Scientist: How does a small helical binder grip a surface where exposed hydrophobic groups lie beside acidic and basic side chains? That is the problem at this site on a polymerase nucleotidyl transferase domain-containing protein from Microbacterium.

The target sequence is MTVATGLADEIGRDAARADALQRQARDLLLDATHRAAAAGMPQREIARIVRRSQPEVSRLLRQRPPGPLALRVSQQRQRMMDVLTKYGVTDARIFGSVATRTEGPASDIDLLIETQHVLSLGALSRLERELSTIVDSEVDVVPLRGLPDYARGRALAESVPL

The starting binder is SRERDERELRRTHRLALAYARRIFRKFAPGIEAELRRALGGREAARAFERARRPFLRHFIQVRLDDARRRIAARR

The two are predicted to dock like this:
Amino acid sequence: MTVATGLADEIGRDAARADALQRQARDLLLDATHRAAAAGMPQREIARIVRRSQPEVSRLLRQRPPGPLALRVSQQRQRMMDVLTKYGVTDARIFGSVATRTEGPASDIDLLIETQHVLSLGALSRLERELSTIVDSEVDVVPLRGLPDYARGRALAESVPL
Amino acid sequence: SRERDERELRRTHRLALAYARRIFRKFAPGIEAELRRALGGREAARAFERARRPFLRHFIQVRLDDARRRIAARR
Repeated sequence: MTVATGLADEIGRDAARADALQRQARDLLLDATHRAAAAGMPQREIARIVRRSQPEVSRLLRQRPPGPLALRVSQQRQRMMDVLTKYGVTDARIFGSVATRTEGPASDIDLLIETQHVLSLGALSRLERELSTIVDSEVDVVPLRGLPDYARGRALAESVPL
Repeated sequence: SRERDERELRRTHRLALAYARRIFRKFAPGIEAELRRALGGREAARAFERARRPFLRHFIQVRLDDARRRIAARR
């Protein structure tokens, strides 16, 4: 099962990266559109500049834009993933205000992680510090292993893939 | 040594408790708000208190069990 499993893992990671890049592209456009509108730019002018239809610009303005932490996370995603992989993390998701697009000035970045084995508290602390350095903001890492069922379900329900 | 192992377990418990409290703080407002909407203030406060202690205990137990496994593997 080694060769087929290795290729399957590679394709899976490529697909996840492609999905993340699509989300980043949409968020960049959404953020730019909202900034232009907030500056008073008419929707027709926004559409011309961003090379989209006016109906698409209208739809974007009805959506909640990403906050600054969401944008920083998407920009640094691959560096974050490289560090997470180094610690044996098998899945990472964002939850909390970044995921729900309710960021405030005191918000931090909340990650849910799955690992093959329990990480020590020392490893968790080092992981949080490395990630915080990458995104220049406080990152709290929450292992799914260790959360009671109620809390795990709530966090997963609001979470989005990193 | 056995003394080192015992110090490690005590330190792990102290650190696990501090970490568990930080994690609970992230979930507490949502839990409290949901309980308040469902039960009313007095009942929600009691239900919230009942949820806190098992949350902390569960998290700590996972970390202590891991530390004990590592100690056993060294012996």

Colleague: It has to cover the greasy parts without stranding charges. Every structure and outcome here is computed, with the interface judged from predictions rather than measurements. Residues numbered up to 75 are the binder's, and higher numbers are the target's.

Scientist: What does R22K/F27R/I31L/F59L do? R22 forms salt bridges with E128 and D140, F27 lies against F95, L147, A151 and A155, I31 meets Y150, and F59 meets G146.

Colleague: It is predicted to bind much worse, with no reliable placement on the target. Putting arginine into F27's hydrophobic patch is a likely cost, though any of these edits could contribute.

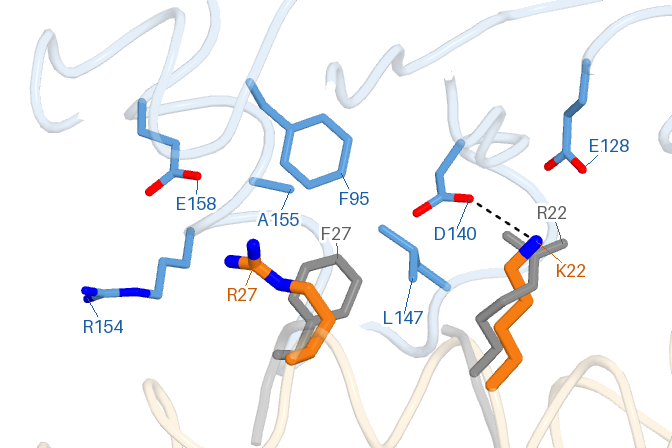
F27R and R22K near target F95, L147, E128 and D140, with old side chains gray, new ones orange and target residues blue. Dashes in these pictures mark polar contacts in a single prediction; the description keeps to bonds found in a majority of the models.

Scientist: And I31V alone, trimming the side chain that touches Y150?

Colleague: That is expected to hurt. Valine makes no consistent contact, so in this setting it may be too short.

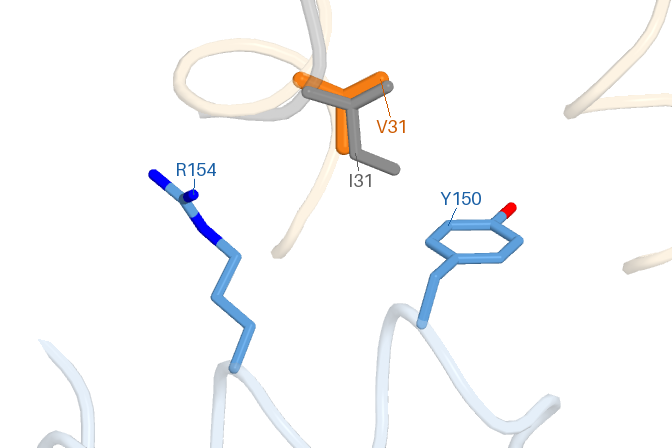
I31V beside target Y150 and R154.

Scientist: K26 pairs with the acidic cluster of D108, D110 and D140. What about K26R?

Colleague: It is predicted to weaken binding. Arginine keeps D110 and reaches F95 and E158, but loses D108 and D140. Lysine's compact charged tip probably fits the cluster better.

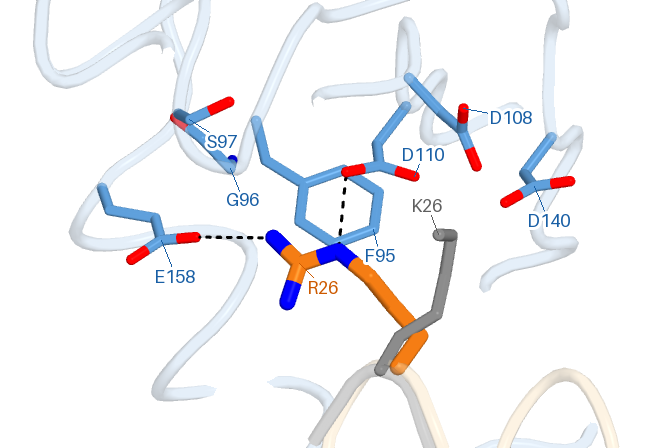
K26R with target D108, D110, D140 and E158.

Scientist: R22N/K26N/G30K/F55M changes both acid-pairing residues, a glycine grazing R154, and a ring against L147, P148 and A151. How does it fare?

Colleague: Predicted binding is far weaker, and the binder's position becomes uncertain. Asparagines cannot form those salt bridges, which is one plausible cause.

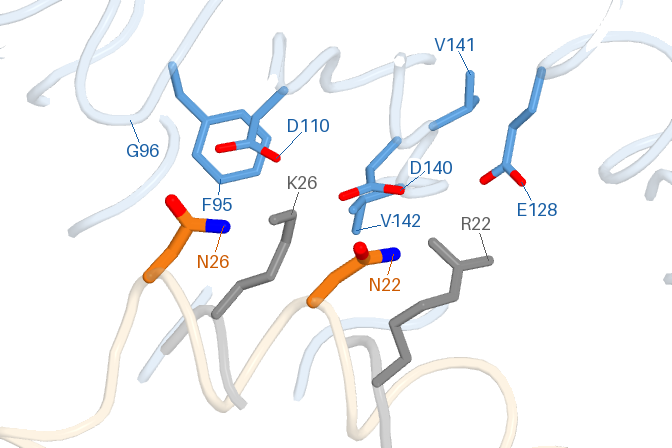
K26N and R22N near target D110, E128 and D140.

Scientist: Take L15I/A16M/E34R/R69L. L15 and A16 brush L121, R69 brushes V118, and E34 bonds to Y150 and R154.

Colleague: This mutant is expected to hurt badly. I15 and M16 settle against L121, but R63 leaves it, and R34 puts positive charge beside R154. Repulsion replacing attraction may outweigh the added packing.

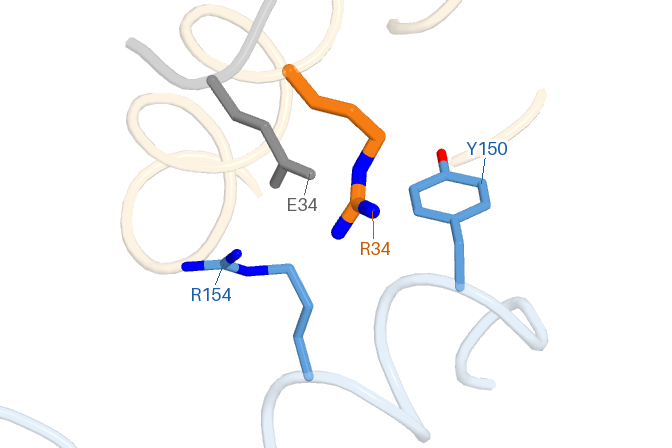
E34R with target Y150 and R154.

Scientist: What of R22Y/I23L/F27H/F59N? It alters R22's salt bridges, I23 against V142, F27 in its patch and F59 against G146.

Colleague: It is predicted to bind far worse, with no dependable arrangement to inspect. Losing a charge and two nonpolar rings together could explain that.

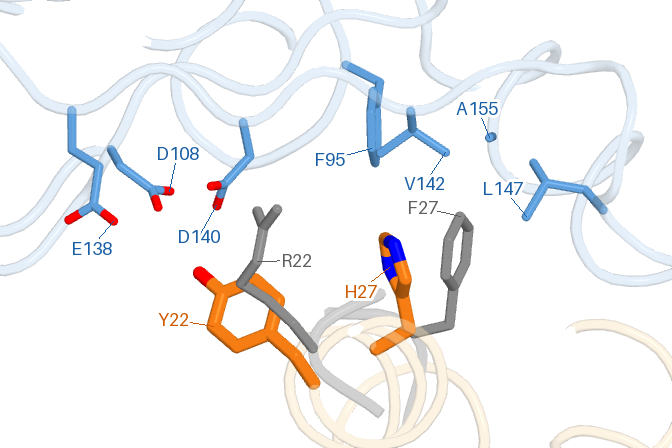
F27H and R22Y, overlaid on the earlier design's pose, near target F95, D140 and L147.

Scientist: And Y19R/R21K/F55L/V62Y? Y19 contacts L121, L124, P143 and the V141 backbone, while R21 has no regular partner. F55 covers L147, P148 and A151, and V62 touches G146.

Colleague: These edits are predicted to strengthen binding, so this becomes the working design. R19 keeps L124, hydrogen-bonds to S125 and pairs with E128. Y62 spreads over V118, P143, R145 and G146, while L55 retains P148. The new salt bridge and broader coverage probably help, though neither is isolated.

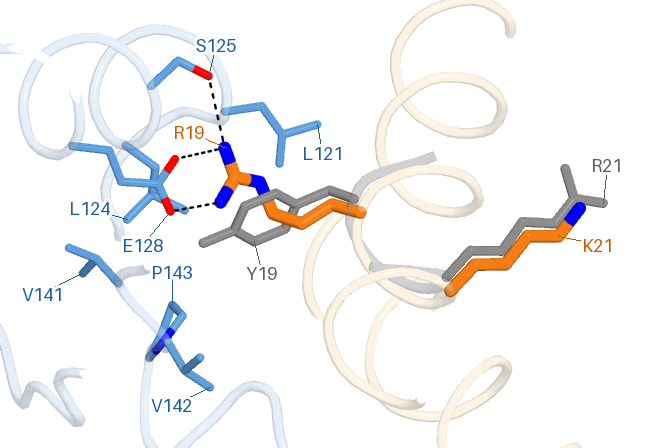
Y19R and R21K with target L124, S125 and E128.

Scientist: From there, what about L15R/E34G/A51L/Y62R? L15 skims L121, E34 pairs with R154, A51's backbone bonds to Y150, and Y62 has that broad footprint.

Colleague: Binding is predicted to weaken sharply, and no trustworthy complex emerges. Giving up both the salt bridge and the ring may be responsible.

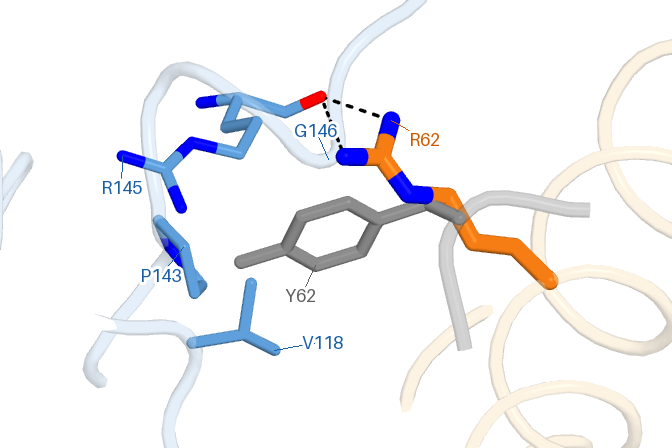
Y62R with target V118, P143, R145 and G146.

Scientist: R63 now bonds to the L119 backbone and rests on S120 and L121. What does R63K do?

Colleague: It is expected to help, and it joins the working design. Lysine keeps the same partners, and K26 picks up F95 elsewhere. The contacts don't clearly explain the gain.

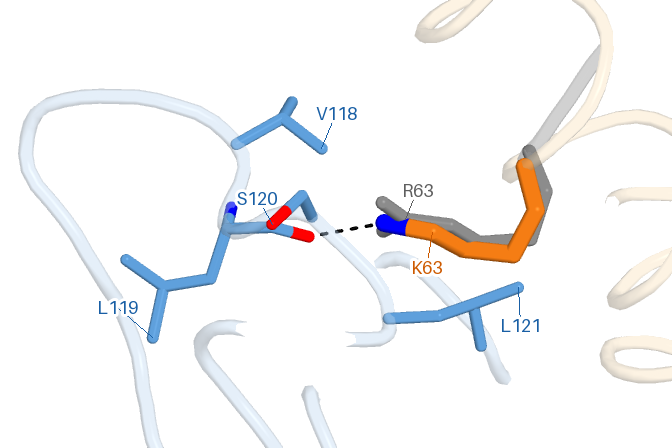
R63K with target L119, S120 and L121.

Scientist: Consider T12V/R22E/R52Q/H58K. T12 grazes L121, R52 grazes Y150, and R22 holds its acids. H58 lies along G146 to P148, bonding to the R145 and L147 backbones.

Colleague: That mutant is predicted to bind worse. E22 loses the salt bridges, and K58 loses the backbone bonds while approaching the positive R152. Both charges seem poorly matched to their surroundings.

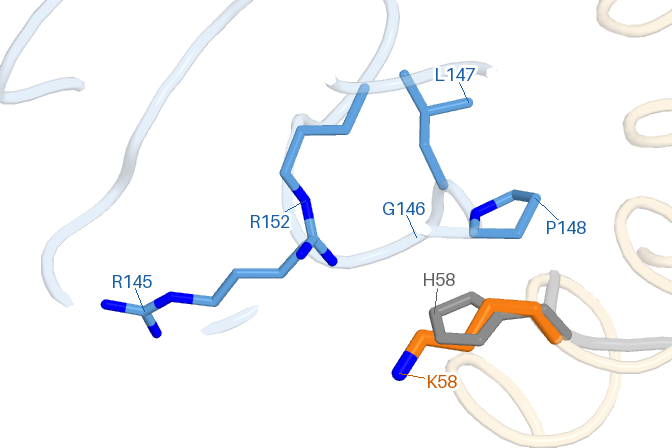
H58K with target R145, L147, P148 and R152.

Scientist: And L55K, where leucine currently sits against P148 and Y150?

Colleague: It is expected to hurt severely. Lysine keeps only Y150, A51 loses its hold on that tyrosine, and I31 loses R154. A charge here probably disrupts a snug nonpolar contact and its neighbours.

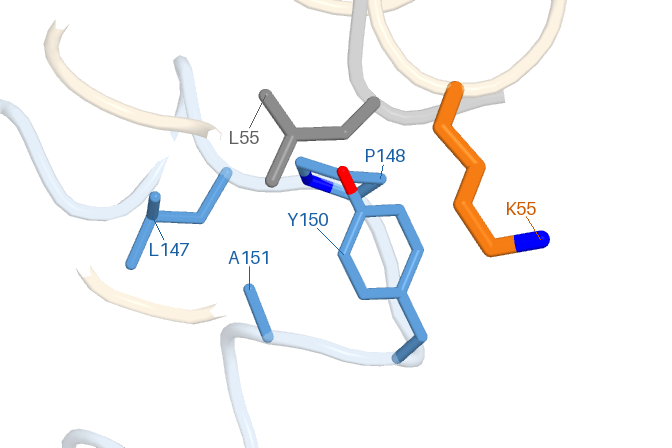
L55K with target P148 and Y150.

Scientist: How about F24W/I31V/R50A/P54I? F24 only skims Y150, I31 touches Y150 and R154, R50 has no lasting contact, and P54 brushes P148.

Colleague: This one is predicted to bind better and becomes the working design. I54 rests on P148 and Y150, and G30's backbone bonds to R154. Replacing proline may also steady the second helix, though the credit cannot be divided. V31 keeps both partners here, so an edit's effect may depend on its background.

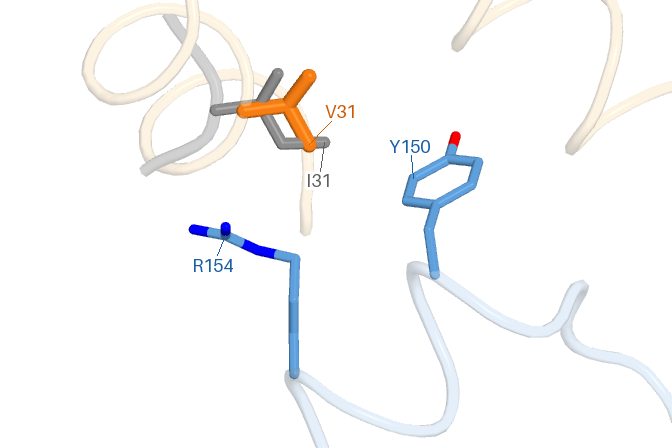
I31V with target Y150 and R154.

Scientist: What follows from R19Y/K26M/F27Y/D66E? R19 pairs with E128, K26 with the aspartates, F27 fills its patch, and D66 touches V118.

Colleague: Predicted binding weakens. Y19 regains L121 and the V141 backbone bond, but has only a hydrogen bond to E128. M26 packs without salt bridges, and Y27 bonds to A151's backbone while losing F95 and A155. The lost charge pairs are a likely cost.

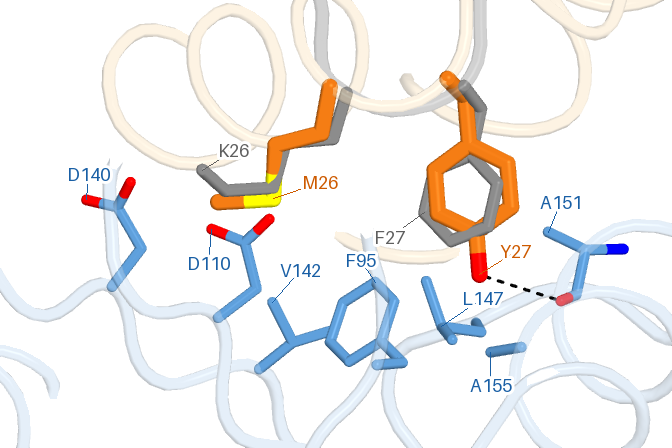
K26M and F27Y with target F95, D110, D140 and A151.

Scientist: R52 hardly reaches Y150. Does R52E matter?

Colleague: Predicted binding stays about the same, so the working design stands. Glutamate is just as peripheral.

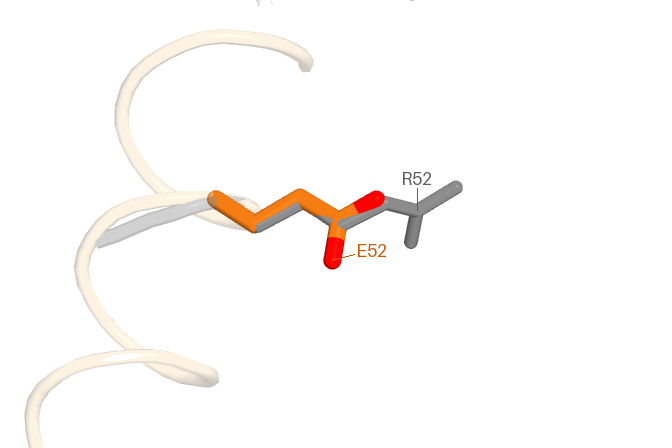
R52E, with no target residue close enough to draw.

Scientist: And R52K, keeping the positive charge at that spot?

Colleague: It is expected to neither help nor hurt, and isn't kept. Lysine also just skims Y150, suggesting that charge matters little here.

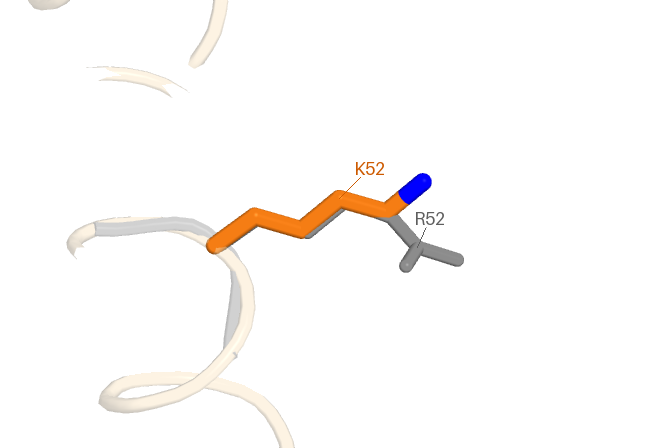
R52K, with no target residue within drawing range.

Scientist: R69 brushes V118. What about R69W?

Colleague: No real change in binding is predicted, so arginine stays. The ring finds no consistent partner, so its bulk apparently adds nothing.

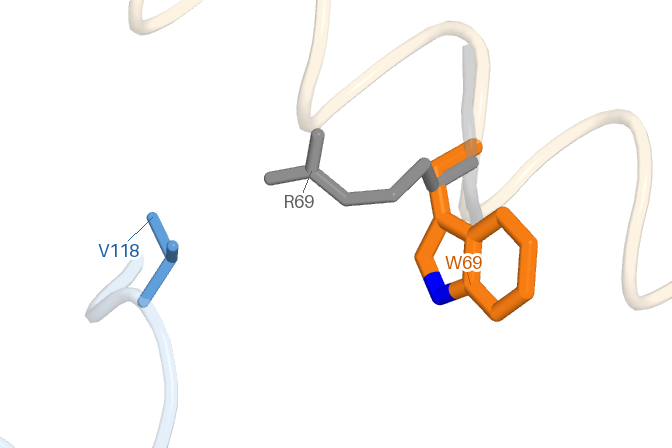
R69W near target V118.

Scientist: And L35A/R52K/I54E/R57D? L35 and R57 lack regular contacts, R52 grazes Y150, and I54 rests on P148 and Y150.

Colleague: It is predicted to bind about equally well and isn't adopted. E54 keeps both partners, though V31 loses R154. Position 54 therefore seems not to require a hydrophobic residue.

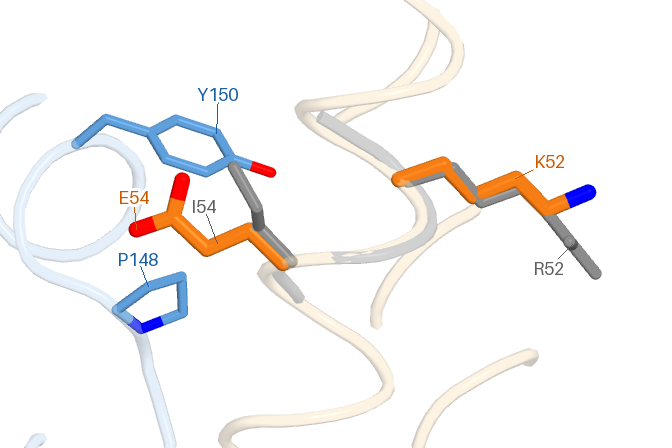
I54E and R52K with target P148 and Y150.

Scientist: What does D66E do alone, lengthening the acid against V118?

Colleague: Predicted binding is essentially unchanged, and aspartate stays. Glutamate also reaches S120, but that contact seems to add little.

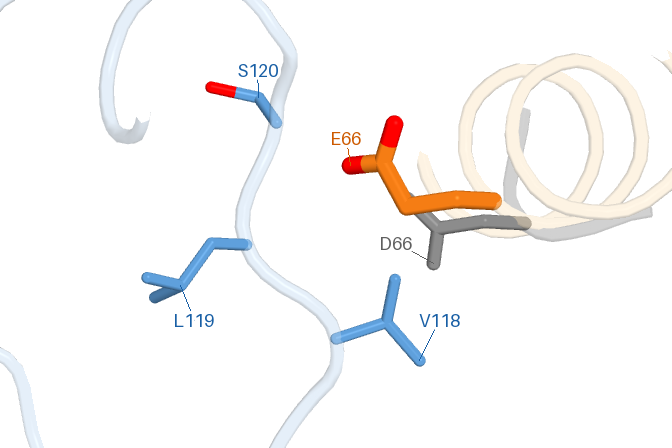
D66E with target V118, L119 and S120.

Scientist: Which design comes out best overall?

Colleague: The working design, carrying Y19R/R21K/F24W/I31V/R50A/P54I/F55L/V62Y/R63K. It is predicted to bind far better than the start, with a confidently modelled interface.

Its sequence is SRERDERELRRTHRLALARAKRIWRKFAPGVEAELRRALGGREAARAFEAARRILLRHFIQYKLDDARRRIAARR

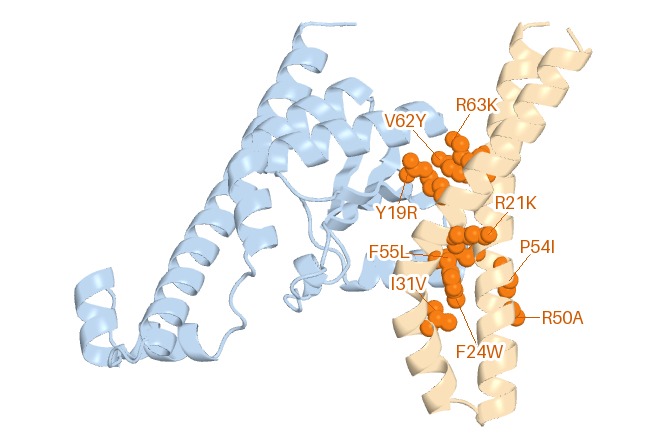
The final complex, with the target pale blue, the binder pale orange and side chains that differ from the start as orange spheres.

Scientist: So what does this target want from a binder?

Colleague: On the first helix, the predictions favor complementary charges: R19 and R22 toward E128, R22 toward D140, lysine specifically at 26 for the aspartate cluster, and E34 toward R154. Between them, nonpolar I23 covers V142, F27 fills the patch around F95 and L147, and V31 meets Y150.

On the second helix, they favor nonpolar L55 against P148, H58 bonding to the R145 and L147 backbones, aromatic F59 and Y62 covering the surface from L121 to G146, and lysine over arginine at 63. Positions 52, 54, 66 and 69 tolerate some change.

They argue against lysine at 55, polar replacements for F27, removing the salt bridges, and positive charges beside R152 or R154. Apart from those at 26, 55 and 63, these side-chain preferences rest mostly on modelled contacts and combined edits, so they are less certain.